Interviewer: The target is the TIGR03067 domain-containing protein from Rhodopirellula maiorica.

Target sequence: MSDVATGTEAVPTAAILGSWKATDTEDGTVWLFTENGKVKATPEPGLTGTFTHPQNDVLVIAWDDPEAGTITFDVRITENEMERRVISIDLGDGPLPADGPVTIMNRTGE

Starting nanobody sequence: DVQLVESGGGLVQPGGSLRLSCAASESIASVEFMAWYRQGPGEQRELVAVISNNGNTKYADSVKGRFTISRDNAKNMVYLLMSNLRPEDTAVYYCNRYYYGPWGQGTQVTVSS

Predicted complex (target, then binder):
Amino acid sequence: MSDVATGTEAVPTAAILGSWKATDTEDGTVWLFTENGKVKATPEPGLTGTFTHPQNDVLVIAWDDPEAGTITFDVRITENEMERRVISIDLGDGPLPADGPVTIMNRTGE
Amino acid sequence: DVQLVESGGGLVQPGGSLRLSCAASESIASVEFMAWYRQGPGEQRELVAVISNNGNTKYADSVKGRFTISRDNAKNMVYLLMSNLRPEDTAVYYCNRYYYGPWGQGTQVTVSS
């Protein structure tokens, strides 16, 4: 039996990889997270950026557009479901907090 | 799909004021950030102002002290009060969620003497 993890849960970045669609919108946007640390929303509006996962329950996206800054989420990721809540954005002079709802995202098979 | 319709633009002399309105087709009370953007002729769209659902705001340096963003969640409205307008404020103004598409038609603001 080789599916037993070590005492350290070693691949949080692997859990987020792939494609996700939010369940609370009908706009058809798919969020793609790739192994090189890039995130892209398709089709339009062409949101692209770099993500980091500094802790299991935190996702940070730094948008390629520098005026967009960064966004920080609380996340909880399973194989096919991600719970995501916006915590803040930072436009270059410190975090601007939000108090948003949890959004459920489903893996879309890409 | 939340639809956003911008209005309130027009022709105004330098130093004048305008209030832009953005009507949402659905509740925006839980939308974490609402924003105004603008795009001048041949230019990239730029963020003008953002407001959180808690009422926290940030502004582009070019508009600080002259523009005020506000939201009325009960009416599903977002506003941009523009004061002391300058020719460089001439643009089509768009309301949207923070870095969310698609975009509406916008409302044209023209500042001309």

Designer: All the structures and binding effects here are computed rather than measured, and may be mistaken.

Interviewer: Numbering residues sequentially along each chain, true or false: Y99K weakens the nanobody's binding?

Designer: True, it is predicted to be weaker. The binder's Tyr99, in the CDR3 loop, rests against the target's Leu47 and Ala68 and hydrogen-bonds to its Asp65. Lysine might seem a natural partner for that aspartate, but it lacks the ring's broad surface. The mutant has no reliable docked structure, so that explanation is tentative.

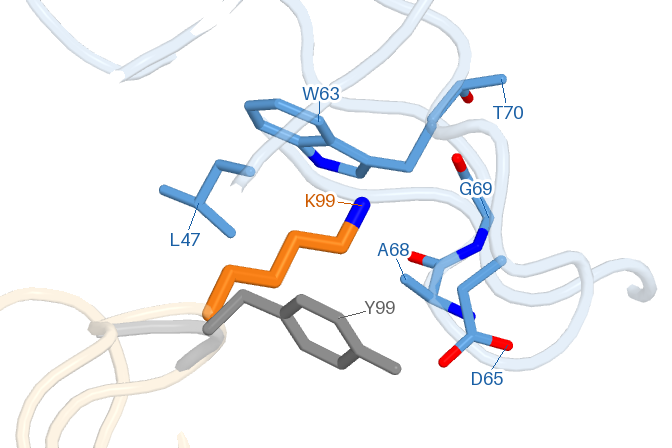
Y99K overlaid on the parent's pose near target Leu47, Asp65 and Ala68, with the old side chain gray, the new one orange and target residues blue. Dashes in these pictures mark polar contacts in a single prediction; the text counts only contacts that most of the models share.

Interviewer: Would the F33S mutant outcompete the parent sequence?

Designer: No, it would plausibly lose. The binder's Phe33, in CDR1, covers a hydrophobic patch formed by the target's Val86, Ile89, Leu96 and Ala98. A small, polar serine probably leaves that patch bare, though the mutant's placement is uncertain.

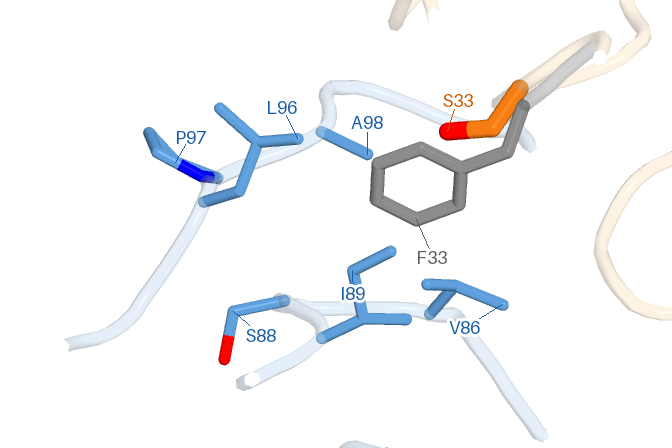
F33S overlaid on the parent's pose, with target Val86, Ile89, Leu96 and Ala98.

Interviewer: What verdict would you give Y99G?

Designer: Unfavourable; predicted binding goes down. Glycine has no side chain to reach the target's Leu47, Asp65 or Ala68, and it may loosen CDR3 too. No dependable pose emerges to confirm this.

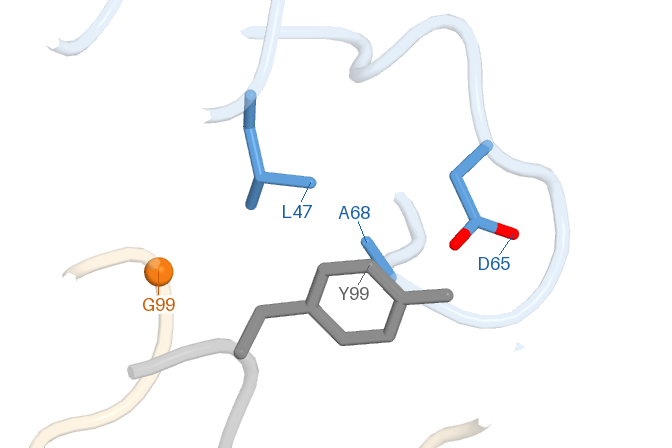
Y99G beside target Leu47, Asp65 and Ala68.

Interviewer: With F33I, does the binder become less sticky toward the target?

Designer: Yes, it is expected to be less sticky. Isoleucine is hydrophobic, but its branched shape may not span the target's Val86, Ile89 and Leu96 as a flat ring does. With the docking unresolved, I can only infer that shape matters here.

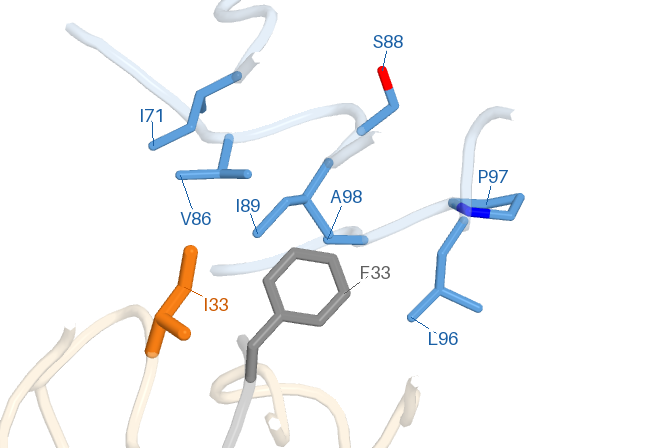
F33I among target Val86, Ile89, Leu96 and Ala98.

Interviewer: If the parent sequence acquires R97Q, which way does binding move?

Designer: Downward, the prediction says. The binder's Arg97, in CDR3, only grazes the target's Thr25, and the glutamine mutant finds no settled pose. So faint a contact doesn't explain the loss. Perhaps arginine supports the loop, or its charge suits this acidic target.

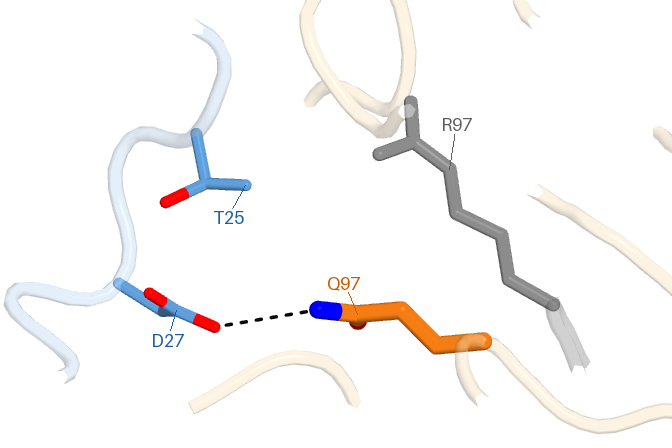
R97Q near target Thr25 and Asp27.

Interviewer: True or false: N54V makes it a weaker binder?

Designer: False, it is predicted to be stronger. The binder's Asn54, in CDR2, skims the target's Pro97 and Asp99, whereas valine sits firmly against Asp99. The binder's Tyr98 also gains target Leu91, while its Val50 loses target Ile89. A closer fit to this target loop may be the benefit. N54V joins the parent sequence.

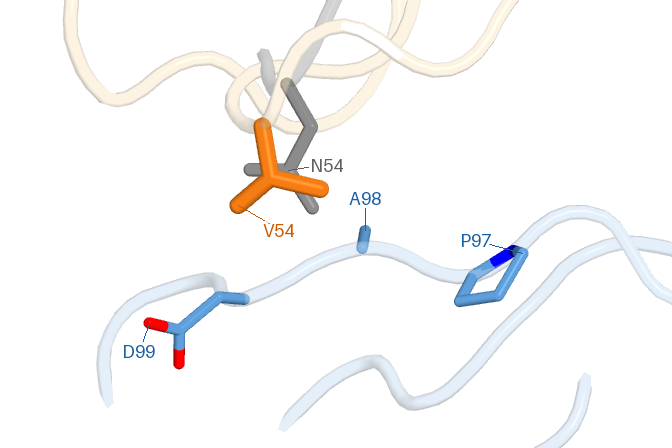
N54V beside target Pro97, Ala98 and Asp99.

Interviewer: Would K58H outcompete that new parent sequence?

Designer: Yes, plausibly it would. In this parent, the binder's Lys58 in CDR2 simply leans on the target's Asp93. Histidine hydrogen-bonds to Asp93 and also lies against Leu91, so its polar ring seems to suit both neighbours. The binder's Lys64 gains a salt bridge to Asp93 as well. K58H is carried forward.

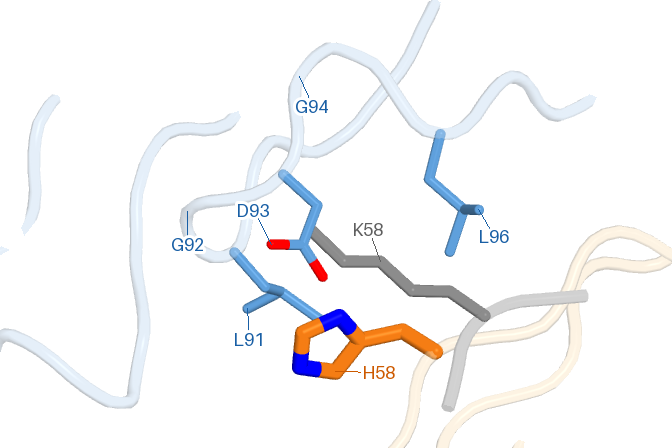
K58H with target Leu91, Asp93 and Leu96.

Interviewer: What is your verdict on Y99L?

Designer: Neutral; computed binding is about flat. The binder's Tyr99 now lies against the target's Glu67 and Ala68, while leucine makes only light contact with Leu47, Trp63 and Ala68. Since lysine and glycine fared worse in the starting design, hydrophobic bulk may matter more than the ring itself. Tyrosine stays.

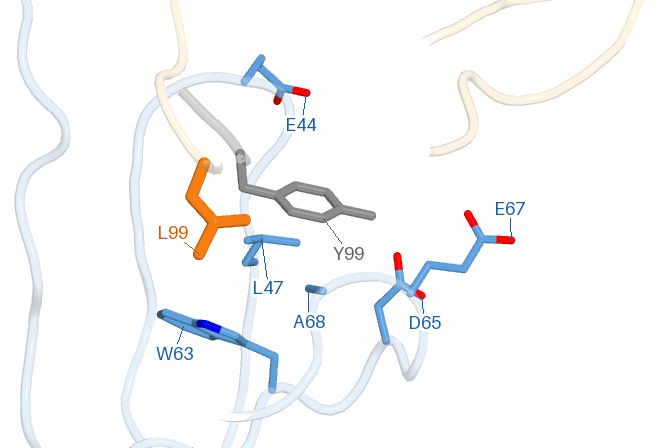
Y99L among target Leu47, Trp63, Glu67 and Ala68.

Interviewer: Do N53G and N56L together make the binder less sticky?

Designer: Yes, far less sticky in the prediction. In CDR2, the binder's Asn53 hydrogen-bonds to the backbone of target Asp99, and its Asn56 rests on target Leu96 and Pro97. Glycine cannot supply that side-chain bond, and leucine may fit poorly. The mutant has no trustworthy pose, and I can't divide the blame.

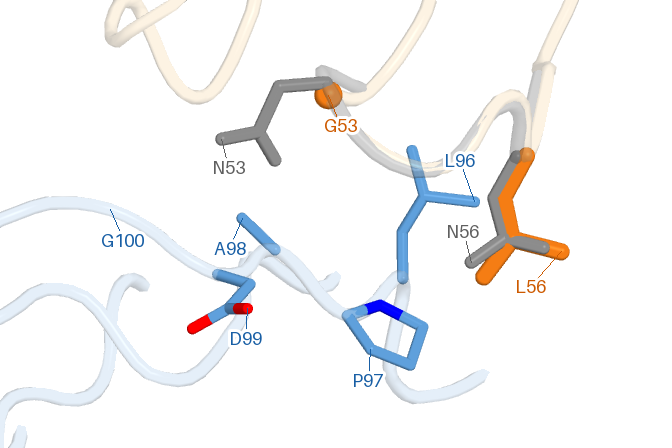
N53G and N56L overlaid on the parent's pose, with target Leu96, Pro97 and Asp99.

Interviewer: Suppose the parent sequence acquires F33Q. Where does binding go?

Designer: Most likely sharply downward. The binder's Phe33 now touches the target's Val86, Ser88, Ile89, Leu96, Pro97 and Ala98. Glutamine presumably offers a flexible polar group where a broad nonpolar face is needed, although its position can't be pinned down.

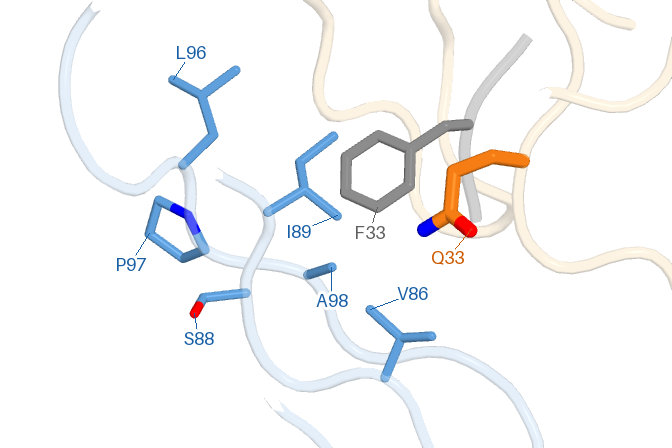
F33Q among target Val86, Ser88, Ile89, Leu96, Pro97 and Ala98.

Interviewer: True or false: Y100F weakens binding?

Designer: False; predicted binding hardly shifts. The binder's Tyr100, in CDR3, contacts the target's Thr25, while phenylalanine meets Glu44 instead, and the binder's Tyr98 loses target Leu91. The hydroxyl appears dispensable, but removing it brings no gain, so the parent sequence stands.

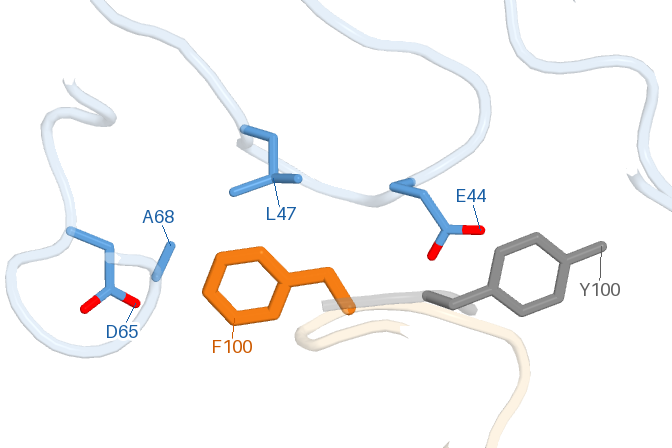
Y100F near target Glu44, with the parent binder overlaid on the mutant's pose.

Interviewer: Would Y98F outcompete the parent sequence?

Designer: Yes, it is expected to. The binder's Tyr98, in CDR3, touches the target's Ala68, Ile89 and Leu91 and hydrogen-bonds to the Ala68 backbone. Phenylalanine gives up the bond but keeps those neighbours, and the binder's framework Leu47 gains target Glu67. Burying a hydroxyl costs its contact with water, which that bond may not have repaid. Y98F is kept.

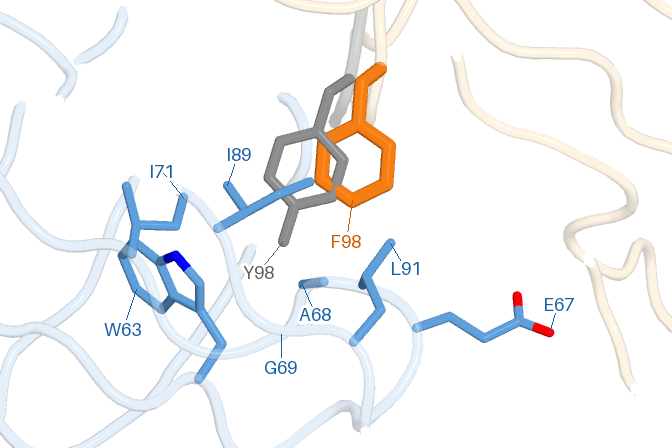
Y98F among target Ala68, Ile89 and Leu91.

Interviewer: How would you judge V54R combined with F98N?

Designer: Very unfavourable; modelled binding falls steeply. At binder position 54, arginine presses against the target's Pro97, Ala98 and Asp99, which valine only brushes in this parent. Asn98, however, holds no lasting contact where phenylalanine met target Ala68, Ile89 and Leu91, and the binder's Tyr99 loses target Glu67. This mutant alone can't show which edit is responsible.

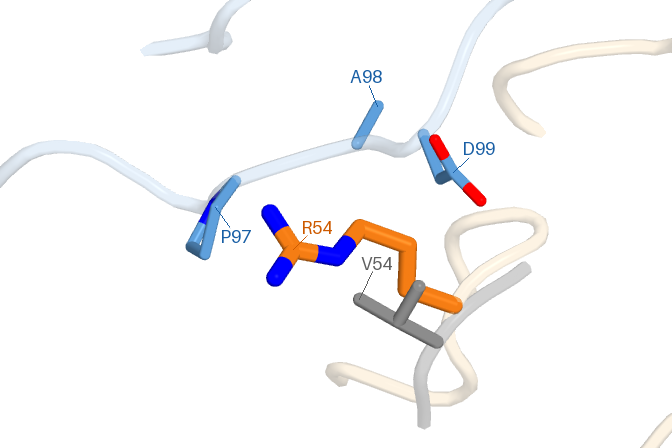
V54R beside target Pro97, Ala98 and Asp99.

Interviewer: Does N53V leave the binder less sticky?

Designer: Yes, much less, as computed. Valine cannot replace the hydrogen bond from the binder's Asn53 to the target's Asp99 backbone, and it merely skims Asp99 and Gly100. The binder's Glu32 also loses target Ala98 and Gly100, and its Glu46 comes close to the like-charged target Glu67. This single edit suggests that Asn53 anchors CDR2.

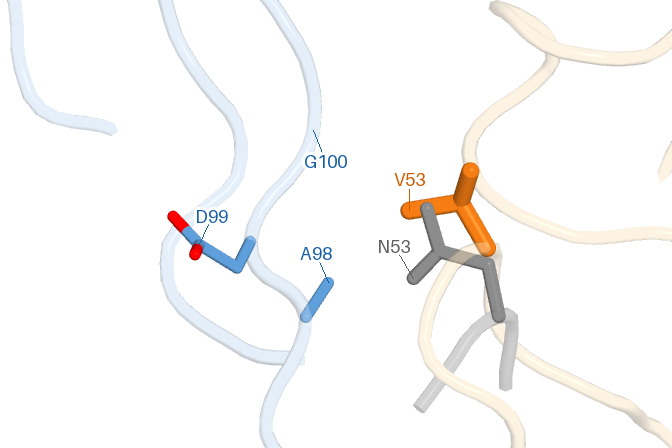
N53V near target Ala98, Asp99 and Gly100.

Interviewer: If the parent sequence acquires S52T, which direction does binding take?

Designer: Probably neither; the prediction stays level. The binder's Ser52, in CDR2, hydrogen-bonds to the target's Pro97 backbone and touches Ala98. Threonine keeps both and fits more closely against Pro97, but the binder's Glu32 loses target Ala98 and its Phe33 loses target Leu96. The changes seem to cancel, and serine stays.

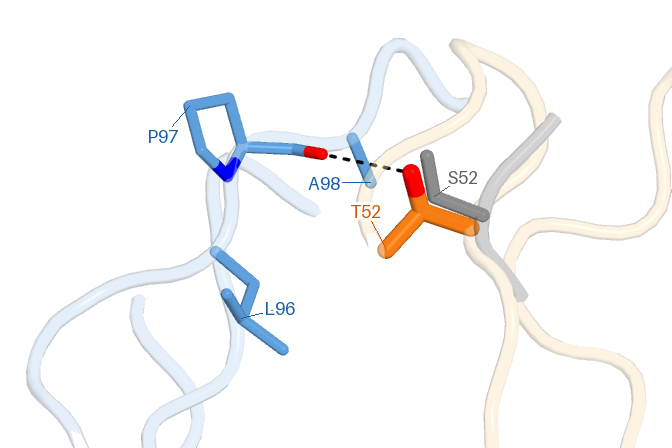
S52T beside target Leu96, Pro97 and Ala98.

Interviewer: True or false: V31I with N56G makes a weaker binder?

Designer: False, the pair is predicted to bind more strongly. Binder position 31, in CDR1, has no persistent target contact as valine or isoleucine. Gly56 gives up asparagine's contact and backbone hydrogen bond with target Pro97, and only grazes Leu96. Yet the binder's Phe33 gains target Pro97, and its Val54 settles against Pro97 and Ala98. The loops may nest better, but neither edit can take the credit alone. Both enter the parent sequence.

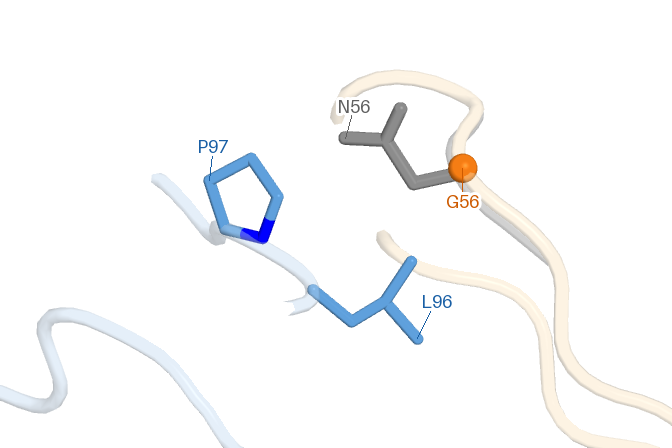
N56G near target Leu96 and Pro97.

Interviewer: Would F98N on its own outcompete this parent sequence?

Designer: Plausibly not; they look evenly matched. Asparagine only brushes the target's Glu67, Ala68 and Ile89, where the binder's Phe98 sat firmly against Ala68, Ile89 and Leu91. The binder's Leu47 picks up target Leu91, perhaps compensating. So the ring isn't essential here, which casts suspicion on V54R in the earlier pair, although that parent was different. Phe98 remains.

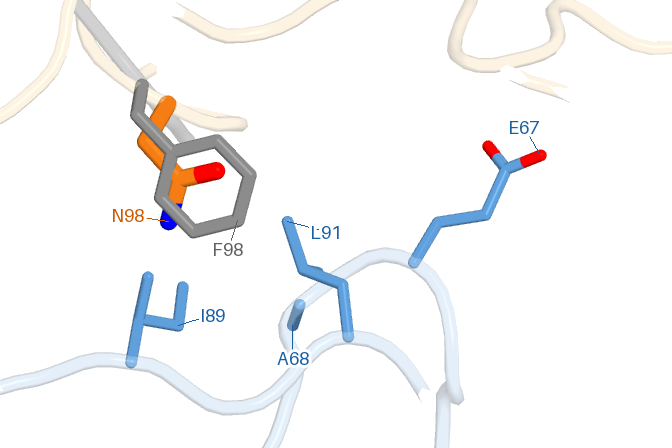
F98N among target Glu67, Ala68, Ile89 and Leu91.

Interviewer: What verdict goes to N53K with V54T?

Designer: Strongly unfavourable; expected binding drops a long way. The pair replaces the binder's Asn53, bonded to the target's Asp99 backbone, and its Val54, nestled against Pro97, Ala98 and Asp99. No credible pose results. Losing Asn53 would fit the earlier mutants, but threonine's polarity could contribute too.

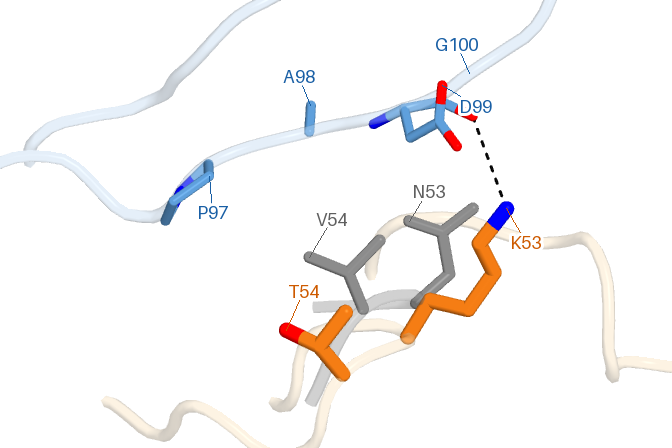
N53K and V54T beside target Pro97, Ala98, Asp99 and Gly100.

Interviewer: With F33M and F98W, does the binder become less sticky?

Designer: Yes, far less, by prediction. The binder's Met33 keeps target Ile89 and Leu96 but loses Val86, Pro97 and Ala98. Its Trp98 retains phenylalanine's partners and adds target Ile71 and a hydrogen bond to the Glu67 backbone. Poorer coverage at position 33 is a likely cause, given the other substitutions there, but the edits aren't separated. Neither is kept.

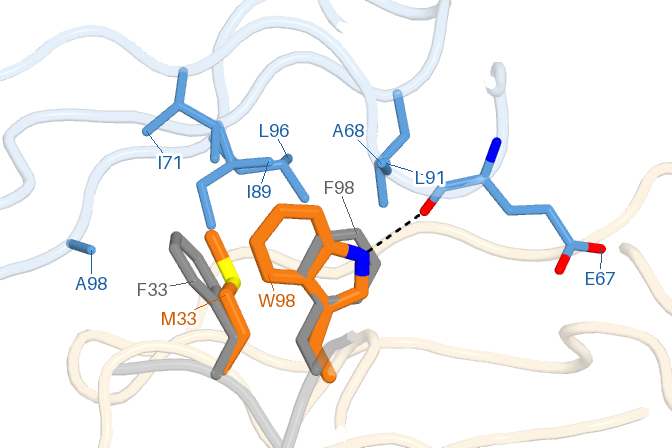
F33M and F98W with target Glu67, Ala68, Ile71, Ile89, Leu91, Leu96 and Ala98.

Interviewer: Which design comes out best overall?

Designer: The one carrying V31I, N54V, N56G, K58H and Y98F. It is predicted to bind far better than the starting nanobody, with a confidently modelled interface.

Final sequence: DVQLVESGGGLVQPGGSLRLSCAASESIASIEFMAWYRQGPGEQRELVAVISNVGGTHYADSVKGRFTISRDNAKNMVYLLMSNLRPEDTAVYYCNRFYYGPWGQGTQVTVSS

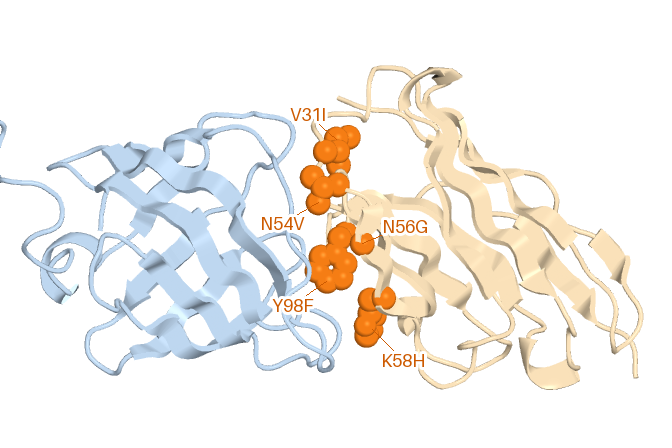
The final complex, with the target pale blue, the binder pale orange and side chains that differ from the start as orange spheres.

Interviewer: What does this target want from a binder?

Designer: The predictions favour a broad aromatic ring at binder position 33, covering the target's Val86, Ile89 and Leu96 to Ala98. They also favour hydrogen bonds to the backbone of the adjoining target loop: asparagine at binder position 53 for Asp99, and serine or threonine at 52 for Pro97. Valine at 54 fits against that same loop, and histidine at 58 serves both target Leu91 and Asp93. Glycine at 56 is favoured in company with isoleucine at 31.

In CDR3, the predictions prefer phenylalanine to tyrosine at 98, though asparagine is tolerated there. Position 99 does best with a bulky, largely hydrophobic residue such as tyrosine or leucine, and 100 accepts tyrosine or phenylalanine.

They argue against replacing the binder's Phe33 or Asn53, against glutamine in place of Arg97, and against lysine or glycine at 99. Arginine at 54 is suspect, even though it adds contacts and brings a positive charge to an acidic target.